The binder covered a surface of small ribosomal subunit protein bS16 made up of several strands and the helices and loops beside them. All structures and binding effects described here were computed predictions, with no experimental measurement behind them.

Target sequence: MAVRIRLKRFGAKKQPSYRFVVADSREARNGKYIEALGYYNPMTEPATIVVDAEKTREWIKNGALPTESVRMLLVRAGIWDQVKGGRREGSPAKAAEMAAPNATATEAGRPPEA

Starting antibody Fv: VH: QVQLQESGPGLVKPSETLSLTCTVSGGSISSGNYGLGWIRQPPGKGLEWIGSILVGVFTDYNPSLKSRVTISVDTSKNQFSLKMNSMTAADTAVYYCARQLTEPVNKFGFLFLGAFDYWGQGTLVTVSS VL: QSALTQPPSVSGAPGQRVAISCTGSSANIGGGYYVHWYQQLPRTAPKLLIYGNNKRPSGVPDRFSGSQSGTSASLVITGLQPEDEADYFCQSRDSSLSAWVFGTGTKVTVL

Computed backbone of the complex, before any changes:
Amino acid sequence: MAVRIRLKRFGAKKQPSYRFVVADSREARNGKYIEALGYYNPMTEPATIVVDAEKTREWIKNGALPTESVRMLLVRAGIWDQVKGGRREGSPAKAAEMAAPNATATEAGRPPEA
Amino acid sequence: QVQLQESGPGLVKPSETLSLTCTVSGGSISSGNYGLGWIRQPPGKGLEWIGSILVGVFTDYNPSLKSRVTISVDTSKNQFSLKMNSMTAADTAVYYCARQLTEPVNKFGFLFLGAFDYWGQGTLVTVSS
Amino acid sequence: QSALTQPPSVSGAPGQRVAISCTGSSANIGGGYYVHWYQQLPRTAPKLLIYGNNKRPSGVPDRFSGSQSGTSASLVITGLQPEDEADYFCQSRDSSLSAWVFGTGTKVTVL
Repeated sequence: MAVRIRLKRFGAKKQPSYRFVVADSREARNGKYIEALGYYNPMTEPATIVVDAEKTREWIKNGALPTESVRMLLVRAGIWDQVKGGRREGSPAKAAEMAAPNATATEAGRPPEA
Repeated sequence: QVQLQESGPGLVKPSETLSLTCTVSGGSISSGNYGLGWIRQPPGKGLEWIGSILVGVFTDYNPSLKSRVTISVDTSKNQFSLKMNSMTAADTAVYYCARQLTEPVNKFGFLFLGAFDYWGQGTLVTVSS
Repeated sequence: QSALTQPPSVSGAPGQRVAISCTGSSANIGGGYYVHWYQQLPRTAPKLLIYGNNKRPSGVPDRFSGSQSGTSASLVITGLQPEDEADYFCQSRDSSLSAWVFGTGTKVTVL
């Protein structure tokens, strides 16, 4: 049972927008997600990436696995280095527990390597 | 300069639903690079976060209030709203709307920091018969 | 028990230095979550004073500074002025409450 951080497409036809979402890897690609971590709008100039880095780090710390597309966007946003170290002490079981229904609060607040 | 202003009734009867609206001026609520939230303060007491929205992305509620709170957006009026069901005397407070800060990292990336950088002036809501 | 505890009051004479502590835990400040600070003058809305532990928004005097260490944070006011008499609140994220949390508040009195 792996918990993934992946892109979910939103927005109007021909006006794509994506959310960074936490989801159970067994869930269908267009299925429910547990929590949103931010968004990617490729249609702005330049493209816009907004990330709750501390929430993302906490999920990664607890075993959530970013897809390659998510990792590449986090690198482009200058945020990957802040969040990649979270896995040192996390586990997939902890992330699955955090993914339980009715988890509502999603959060930013910790400084990047301040 | 972004400005926020709360509107709604100042008096609500017990068990009824509070409905407040925040009107944002000086910037679009759909810009997508900041959050919007509701915070309350009982008279003479501290601050309590109610919930936040990043428009088109997520809505996030204080778990202690989640079962009776809804935040919604009307982008055509540049407004977001708070609905709180089952009001009691303990819900008597000044209610604020506020903008939640993001900070640029580079030309593409923004960090959602969670600080509230612009506040409305607040509206007192009293729950009594 | 509040997640972020502040002293109820501090005082100082004009020109002095005062420090306001914000004491948290490993679930919030100690977990590396940012600390933000607000000034609330009587009968007004809070105003953002410090964000991201130590950054000042435009228009906030440099006599206000913030820091964080371990599970605690501190707001320091140097050169205390009469207009600094207000309530001050810290804010952070608490992972066990899954919420933004505010400190208990500190009244600063200028003697």

Residues were numbered sequentially along each chain, not by an antibody scheme. At the start, CDR-H3 lay along a target strand, with heavy Phe108, Phe110 and Phe112 making backbone hydrogen bonds to target Ile49 and Val51. CDR-H2 covered target Arg19, Ala36 and Tyr39, while light Tyr33 and Tyr34 rested on target Glu54.

## Trial 1

Heavy Leu54→Phe and Asn106→Gln were made together; predicted binding was greatly diminished. In the parent, heavy Leu54 lay against target Tyr39, and heavy Asn106 hydrogen-bonded to the backbone of target Arg76 and Ala77. The variant could not be placed reliably. A bulkier ring or an overlong amide may have spoiled the fit, but the two effects were not separable.

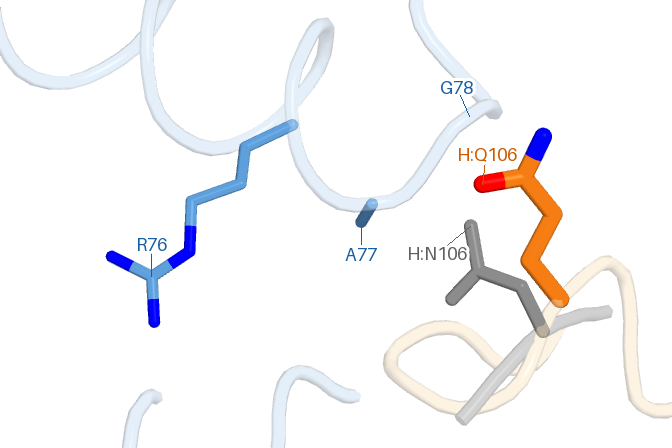
Heavy Asn106→Gln, with the old side chain gray, the new one orange, and target Arg76, Ala77 and Gly78 blue. In every panel, a dashed line is a polar contact in that particular model; the text goes by what most predictions agree on, which may be fewer bonds.

## Trial 2

Against the target, the heavy Lys107→Asn variant was predicted to perform on par with the parent. Both side chains only grazed target Pro46 and Ala47, suggesting that this CDR-H3 charge mattered little. The pose shifted, bringing heavy Leu111 onto target Gln82 but also light Arg93 near the similarly charged target Lys55. The parent was kept.

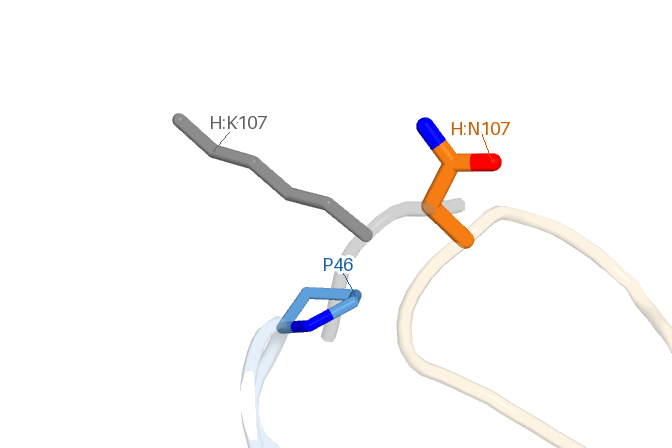
Heavy Lys107→Asn beside target Pro46.

## Trial 3

Versus the parent, heavy Gly109→Val with Leu111→Val was predicted to bind far worse. Heavy Gly109 had brushed target Ile49 and Ala77, and heavy Leu111 had leaned on target Ile79. No dependable pose emerged. Both sat within the strand-pairing stretch, where adding a branched side chain or shortening a hydrophobic one could plausibly disturb the fit.

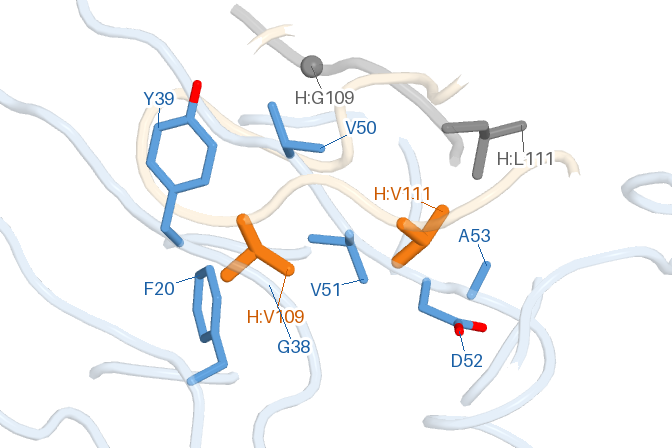
Heavy Gly109→Val and Leu111→Val, overlaid on the earlier pose, with target Tyr39 and Val50 to Ala53.

## Trial 4

Heavy Val57→Trp with Phe58→Val sharply weakened predicted binding. In CDR-H2, Val57 had nestled against target Arg19, Gly38 and Tyr39, its backbone hydrogen-bonding to that arginine, while heavy Phe58 covered target Ala36. The variant's placement was uncertain. Tryptophan may have been too large for the site, although neither edit was tested alone.

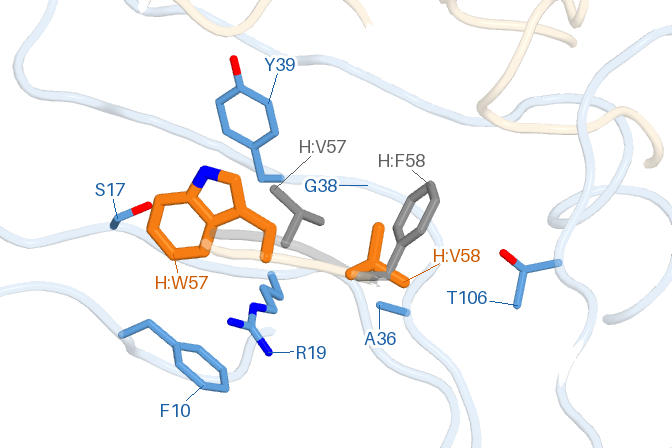
Heavy Val57→Trp and Phe58→Val, overlaid on the earlier pose, with target Arg19, Ala36, Gly38 and Tyr39.

## Trial 5

Heavy Phe112→Ile was paired with light Arg93→Glu; computed binding fell steeply. Heavy Phe112 had bonded to the backbone of target Val51 and rested on target Asp52, whereas light Arg93 had no lasting contact. Without a trustworthy new pose, losing the ring and reversing the charge both remained possible causes.

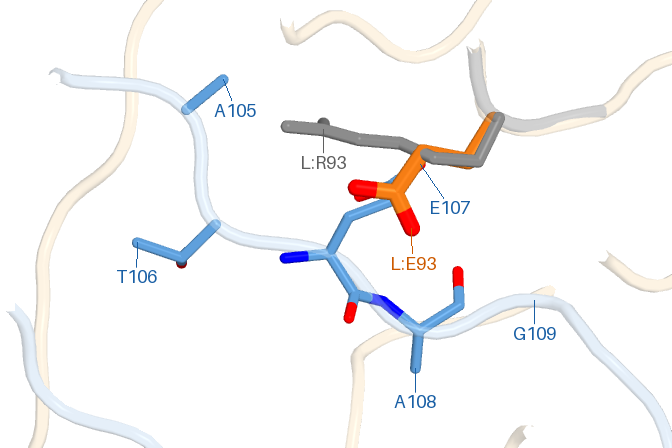
Light Arg93→Glu, overlaid on the earlier pose, with target Ala105 to Gly109.

## Trial 6

The variant with heavy Asn33→Pro and Leu113→Ile was predicted to perform better than the parent. Heavy position 33, in CDR-H1, only skimmed target Tyr39 and Val50 before and after. Heavy Ile113 just reached target Glu54, where leucine had made no steady contact, and the pose moved. Such faint contacts did not explain the gain; proline and a β-branched residue may have restricted the loops to a suitable shape. Both edits were carried forward.

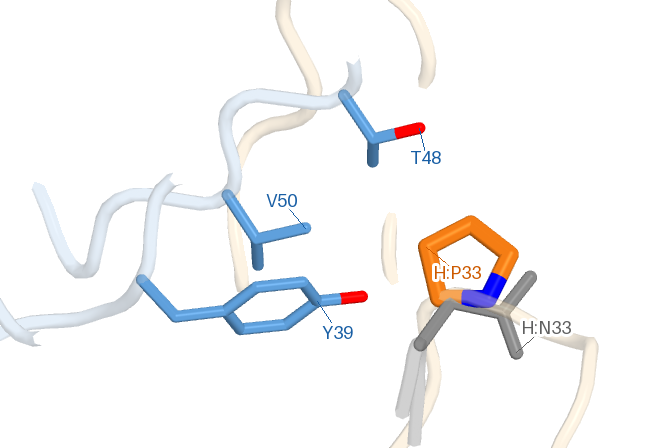
Heavy Asn33→Pro with target Tyr39, Thr48 and Val50.

## Trial 7

Compared with the parent, heavy Phe58→Ser was predicted to bind better. The ring had sat on target Ala36, whereas serine made only glancing contact with target Ala36 and Lys55. As the pose shifted, neighbouring heavy Val57 took over the packing against that alanine. Removing bulk may have let CDR-H2 settle more closely, with a small polar group suiting the nearby lysine. This variant became the parent.

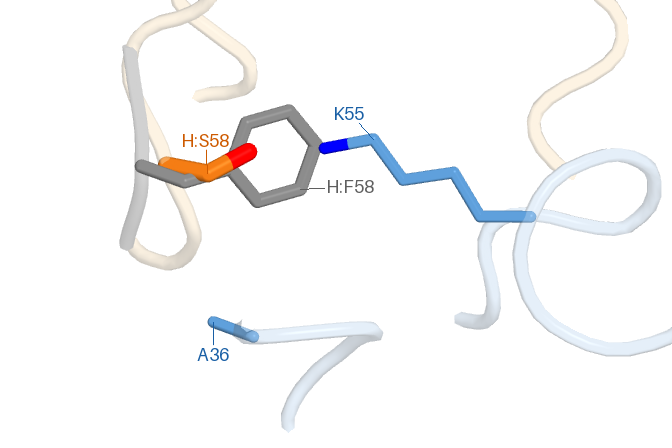
Heavy Phe58→Ser with target Ala36 and Lys55, the old binder overlaid on the new pose.

## Trial 8

Light Pro57→Gly with Ser95→Leu greatly weakened modelled binding. Light position 57 stayed off the target, but light Ser95, in CDR-L3, had touched target Glu58 and leucine did not. The shifted pose lost the backbone hydrogen bond from heavy Gly56 to target Arg19 and the packing of heavy Val57 on target Ala36, though it also separated heavy Asp60 from the like-charged target Glu35. Leucine may have suited the charged helix poorly, or glycine may have loosened CDR-L2.

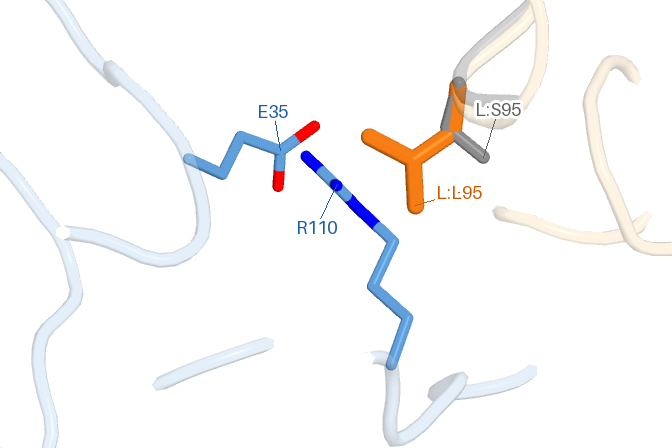
Light Ser95→Leu with target Glu35 and Arg110, the old binder overlaid on the new pose.

## Trial 9

The edit was heavy Thr102→Asn; predicted binding was much diminished. Either residue only brushed target Val50. In the altered pose, heavy Val57 left target Ala36 and gained a backbone hydrogen bond to target Arg19, while light Tyr34 settled on target Glu54. The local contact did not account for the loss, so threonine perhaps helped shape CDR-H3.

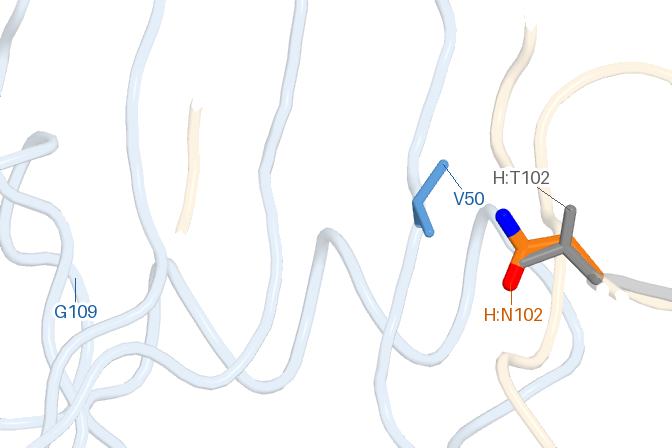
Heavy Thr102→Asn with target Val50 and Gly109.

## Trial 10

Against the target, the heavy Glu103→Asp variant was computed to perform far worse than the parent. Neither residue held a contact with the target, yet the pose moved. The contacts offered no explanation; since the charge was conserved, side-chain length or backbone preference within CDR-H3 may have mattered.

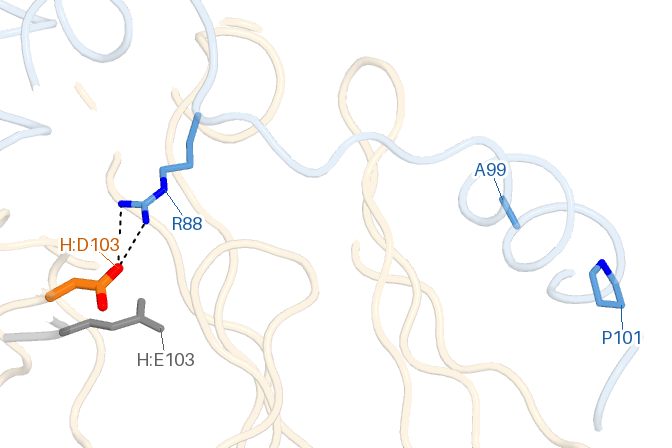
Heavy Glu103→Asp with target Arg88, Ala99 and Pro101.

## Trial 11

Versus the parent, heavy Leu54→Ile with Tyr118→Gly was expected to bind worse. Heavy Leu54 by now only grazed target Asp52, and isoleucine lost even that. Heavy position 118 never engaged the target, but removing its ring could have weakened the base of CDR-H3. The pose changed, and heavy Val57 again came off target Ala36.

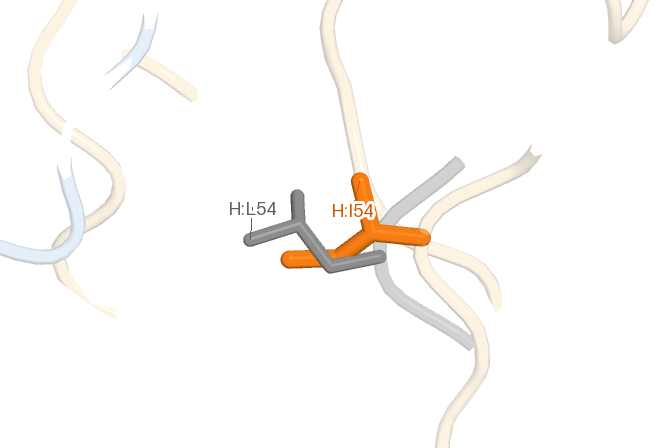
Heavy Leu54→Ile, the old binder overlaid on the new pose, with no target residue near enough to draw.

## Trial 12

Light Ser95→Lys left predicted binding about unchanged. Serine had rested against target Glu58; after a shift in pose, lysine lay near target Lys61. Any attraction to the glutamate may have been offset by that neighbouring positive charge. The parent was retained.

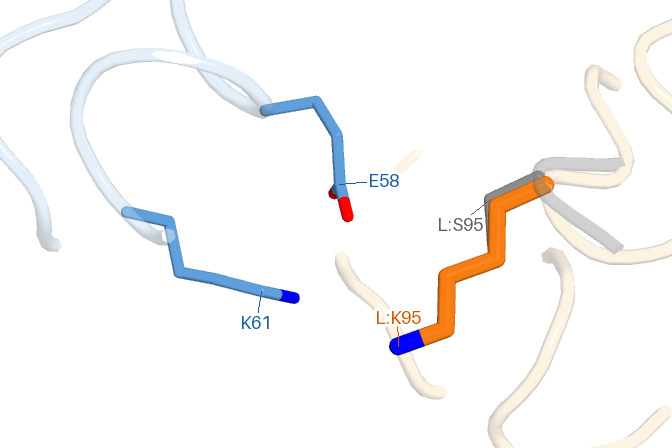
Light Ser95→Lys with target Glu58 and Lys61, the old binder overlaid on the new pose.

## Trial 13

Heavy Arg99→Lys and Leu101→Thr were combined; modelled binding was diminished. Neither position made a steady target contact before or after, although the pose shifted. Both lay near the start of CDR-H3, so an indirect effect on loop support seemed plausible.

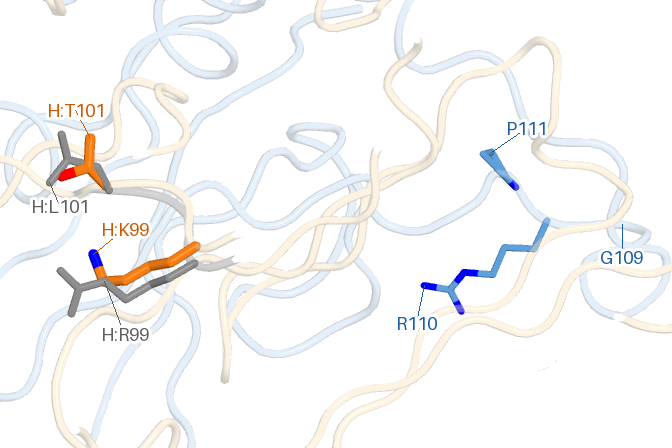
Heavy Arg99→Lys and Leu101→Thr with target Gly109, Arg110 and Pro111.

## Trial 14

The light Tyr34→Glu variant was predicted to perform far worse than the parent. This CDR-L1 tyrosine had hydrogen-bonded to target Gln82 and, through its backbone, to target Glu54. Glutamate kept the backbone bond, lost the other, and put a negative charge beside target Glu54, probably causing repulsion. As the pose moved, heavy Val57 traded its packing on target Ala36 for a backbone bond to target Arg19.

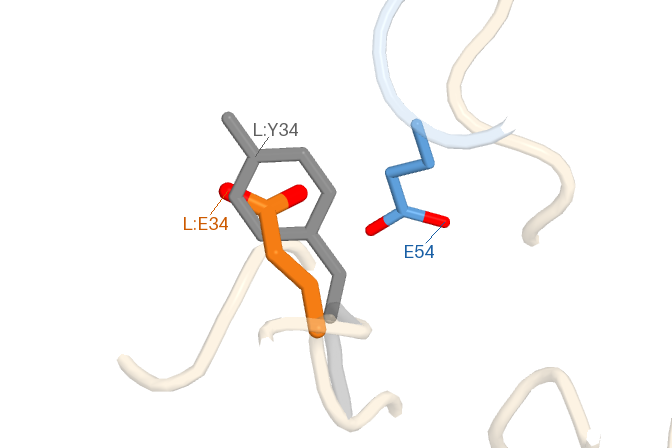
Light Tyr34→Glu with target Glu54, the old binder overlaid on the new pose.

## Trial 15

Relative to the parent, heavy Pro33→Phe with Val105→Pro was predicted to bind far worse. Heavy Pro33 had skimmed target Tyr39 and Val50, and heavy Val105 had covered target Gly78. No reliable arrangement was found for the variant. The ring may have crowded CDR-H1, or the new proline may have distorted CDR-H3.

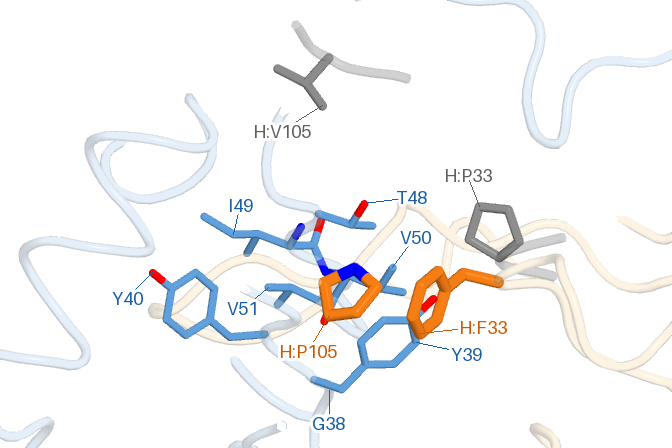
Heavy Pro33→Phe and Val105→Pro, overlaid on the earlier pose, with target Gly38 to Tyr40 and Thr48 to Val51.

## Trial 16

Heavy Leu101→Tyr with Gly109→Asp severely weakened computed binding. Heavy Leu101 had been clear of the target, and heavy Gly109 had lightly touched target Ile49 and Ala77. The variant had no convincing pose. As in trial 3, there may have been no room for a side chain at heavy position 109, but each time a second edit clouded that reading.

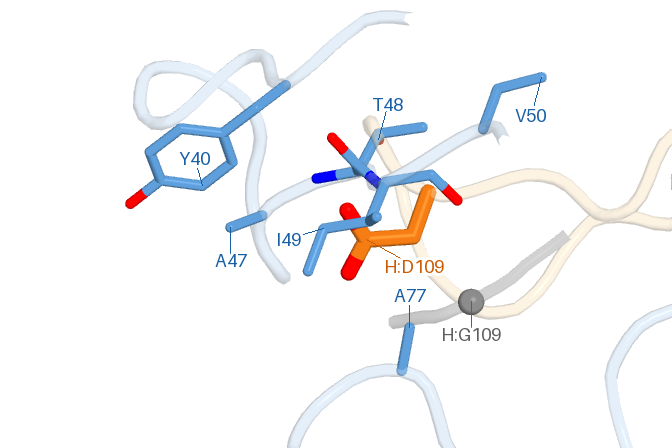
Heavy Gly109→Asp, overlaid on the earlier pose, with target Tyr40, Ala47 to Val50, and Ala77.

## The resulting design

The best design came from trial 7 and carried heavy Asn33→Pro, Phe58→Ser and Leu113→Ile. It was predicted to bind far better than the start, with a confidently modelled interface.

Final sequence: VH: QVQLQESGPGLVKPSETLSLTCTVSGGSISSGPYGLGWIRQPPGKGLEWIGSILVGVSTDYNPSLKSRVTISVDTSKNQFSLKMNSMTAADTAVYYCARQLTEPVNKFGFLFIGAFDYWGQGTLVTVSS VL: QSALTQPPSVSGAPGQRVAISCTGSSANIGGGYYVHWYQQLPRTAPKLLIYGNNKRPSGVPDRFSGSQSGTSASLVITGLQPEDEADYFCQSRDSSLSAWVFGTGTKVTVL

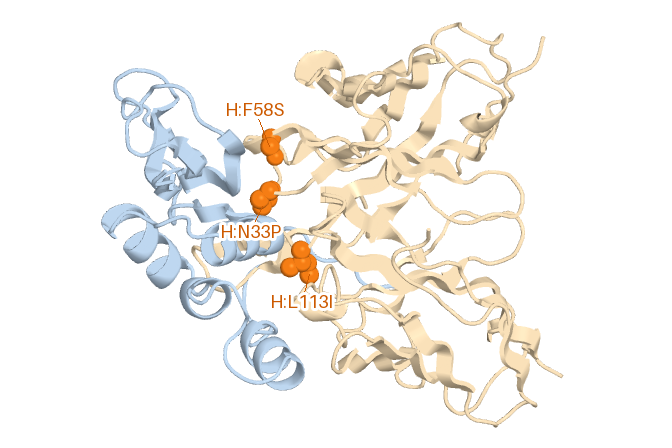
The whole final complex, with the target pale blue, the binder pale orange, and side chains that differ from the start as orange spheres.

## What the target wanted

The predictions favored a CDR-H3 paired backbone to backbone with target Ile49, Val51 and Ala53. Large hydrophobic side chains lined that stretch: heavy Phe108 on target Pro46, Ala47 and Arg76, heavy Phe110 on target Thr48 and Val50, heavy Leu111 on target Ala53 and Ile79, and heavy Phe112 on target Asp52. The short amide of heavy Asn106 held the backbone of target Arg76 and Ala77.

In CDR-H2, they favored compact residues: heavy Gly56 bonding to target Arg19, heavy Val57 lying across target Ala36 to Tyr39, and serine over phenylalanine at heavy position 58. Heavy Asp60 formed a salt bridge with target Lys55. The light chain met the charged helix with glycine backbones at target Arg57, and with Tyr33 and Tyr34 engaging target Glu54 and hydrogen-bonding to target Glu58 and Gln82, respectively.

The predictions disfavored an acid at light position 34 and even the modest substitutions tried at heavy Thr102 and Glu103, despite their scant contact. Less certainly, because the edits came in pairs, they also disfavored bulk at heavy positions 33 and 57 and a side chain in place of heavy Gly109.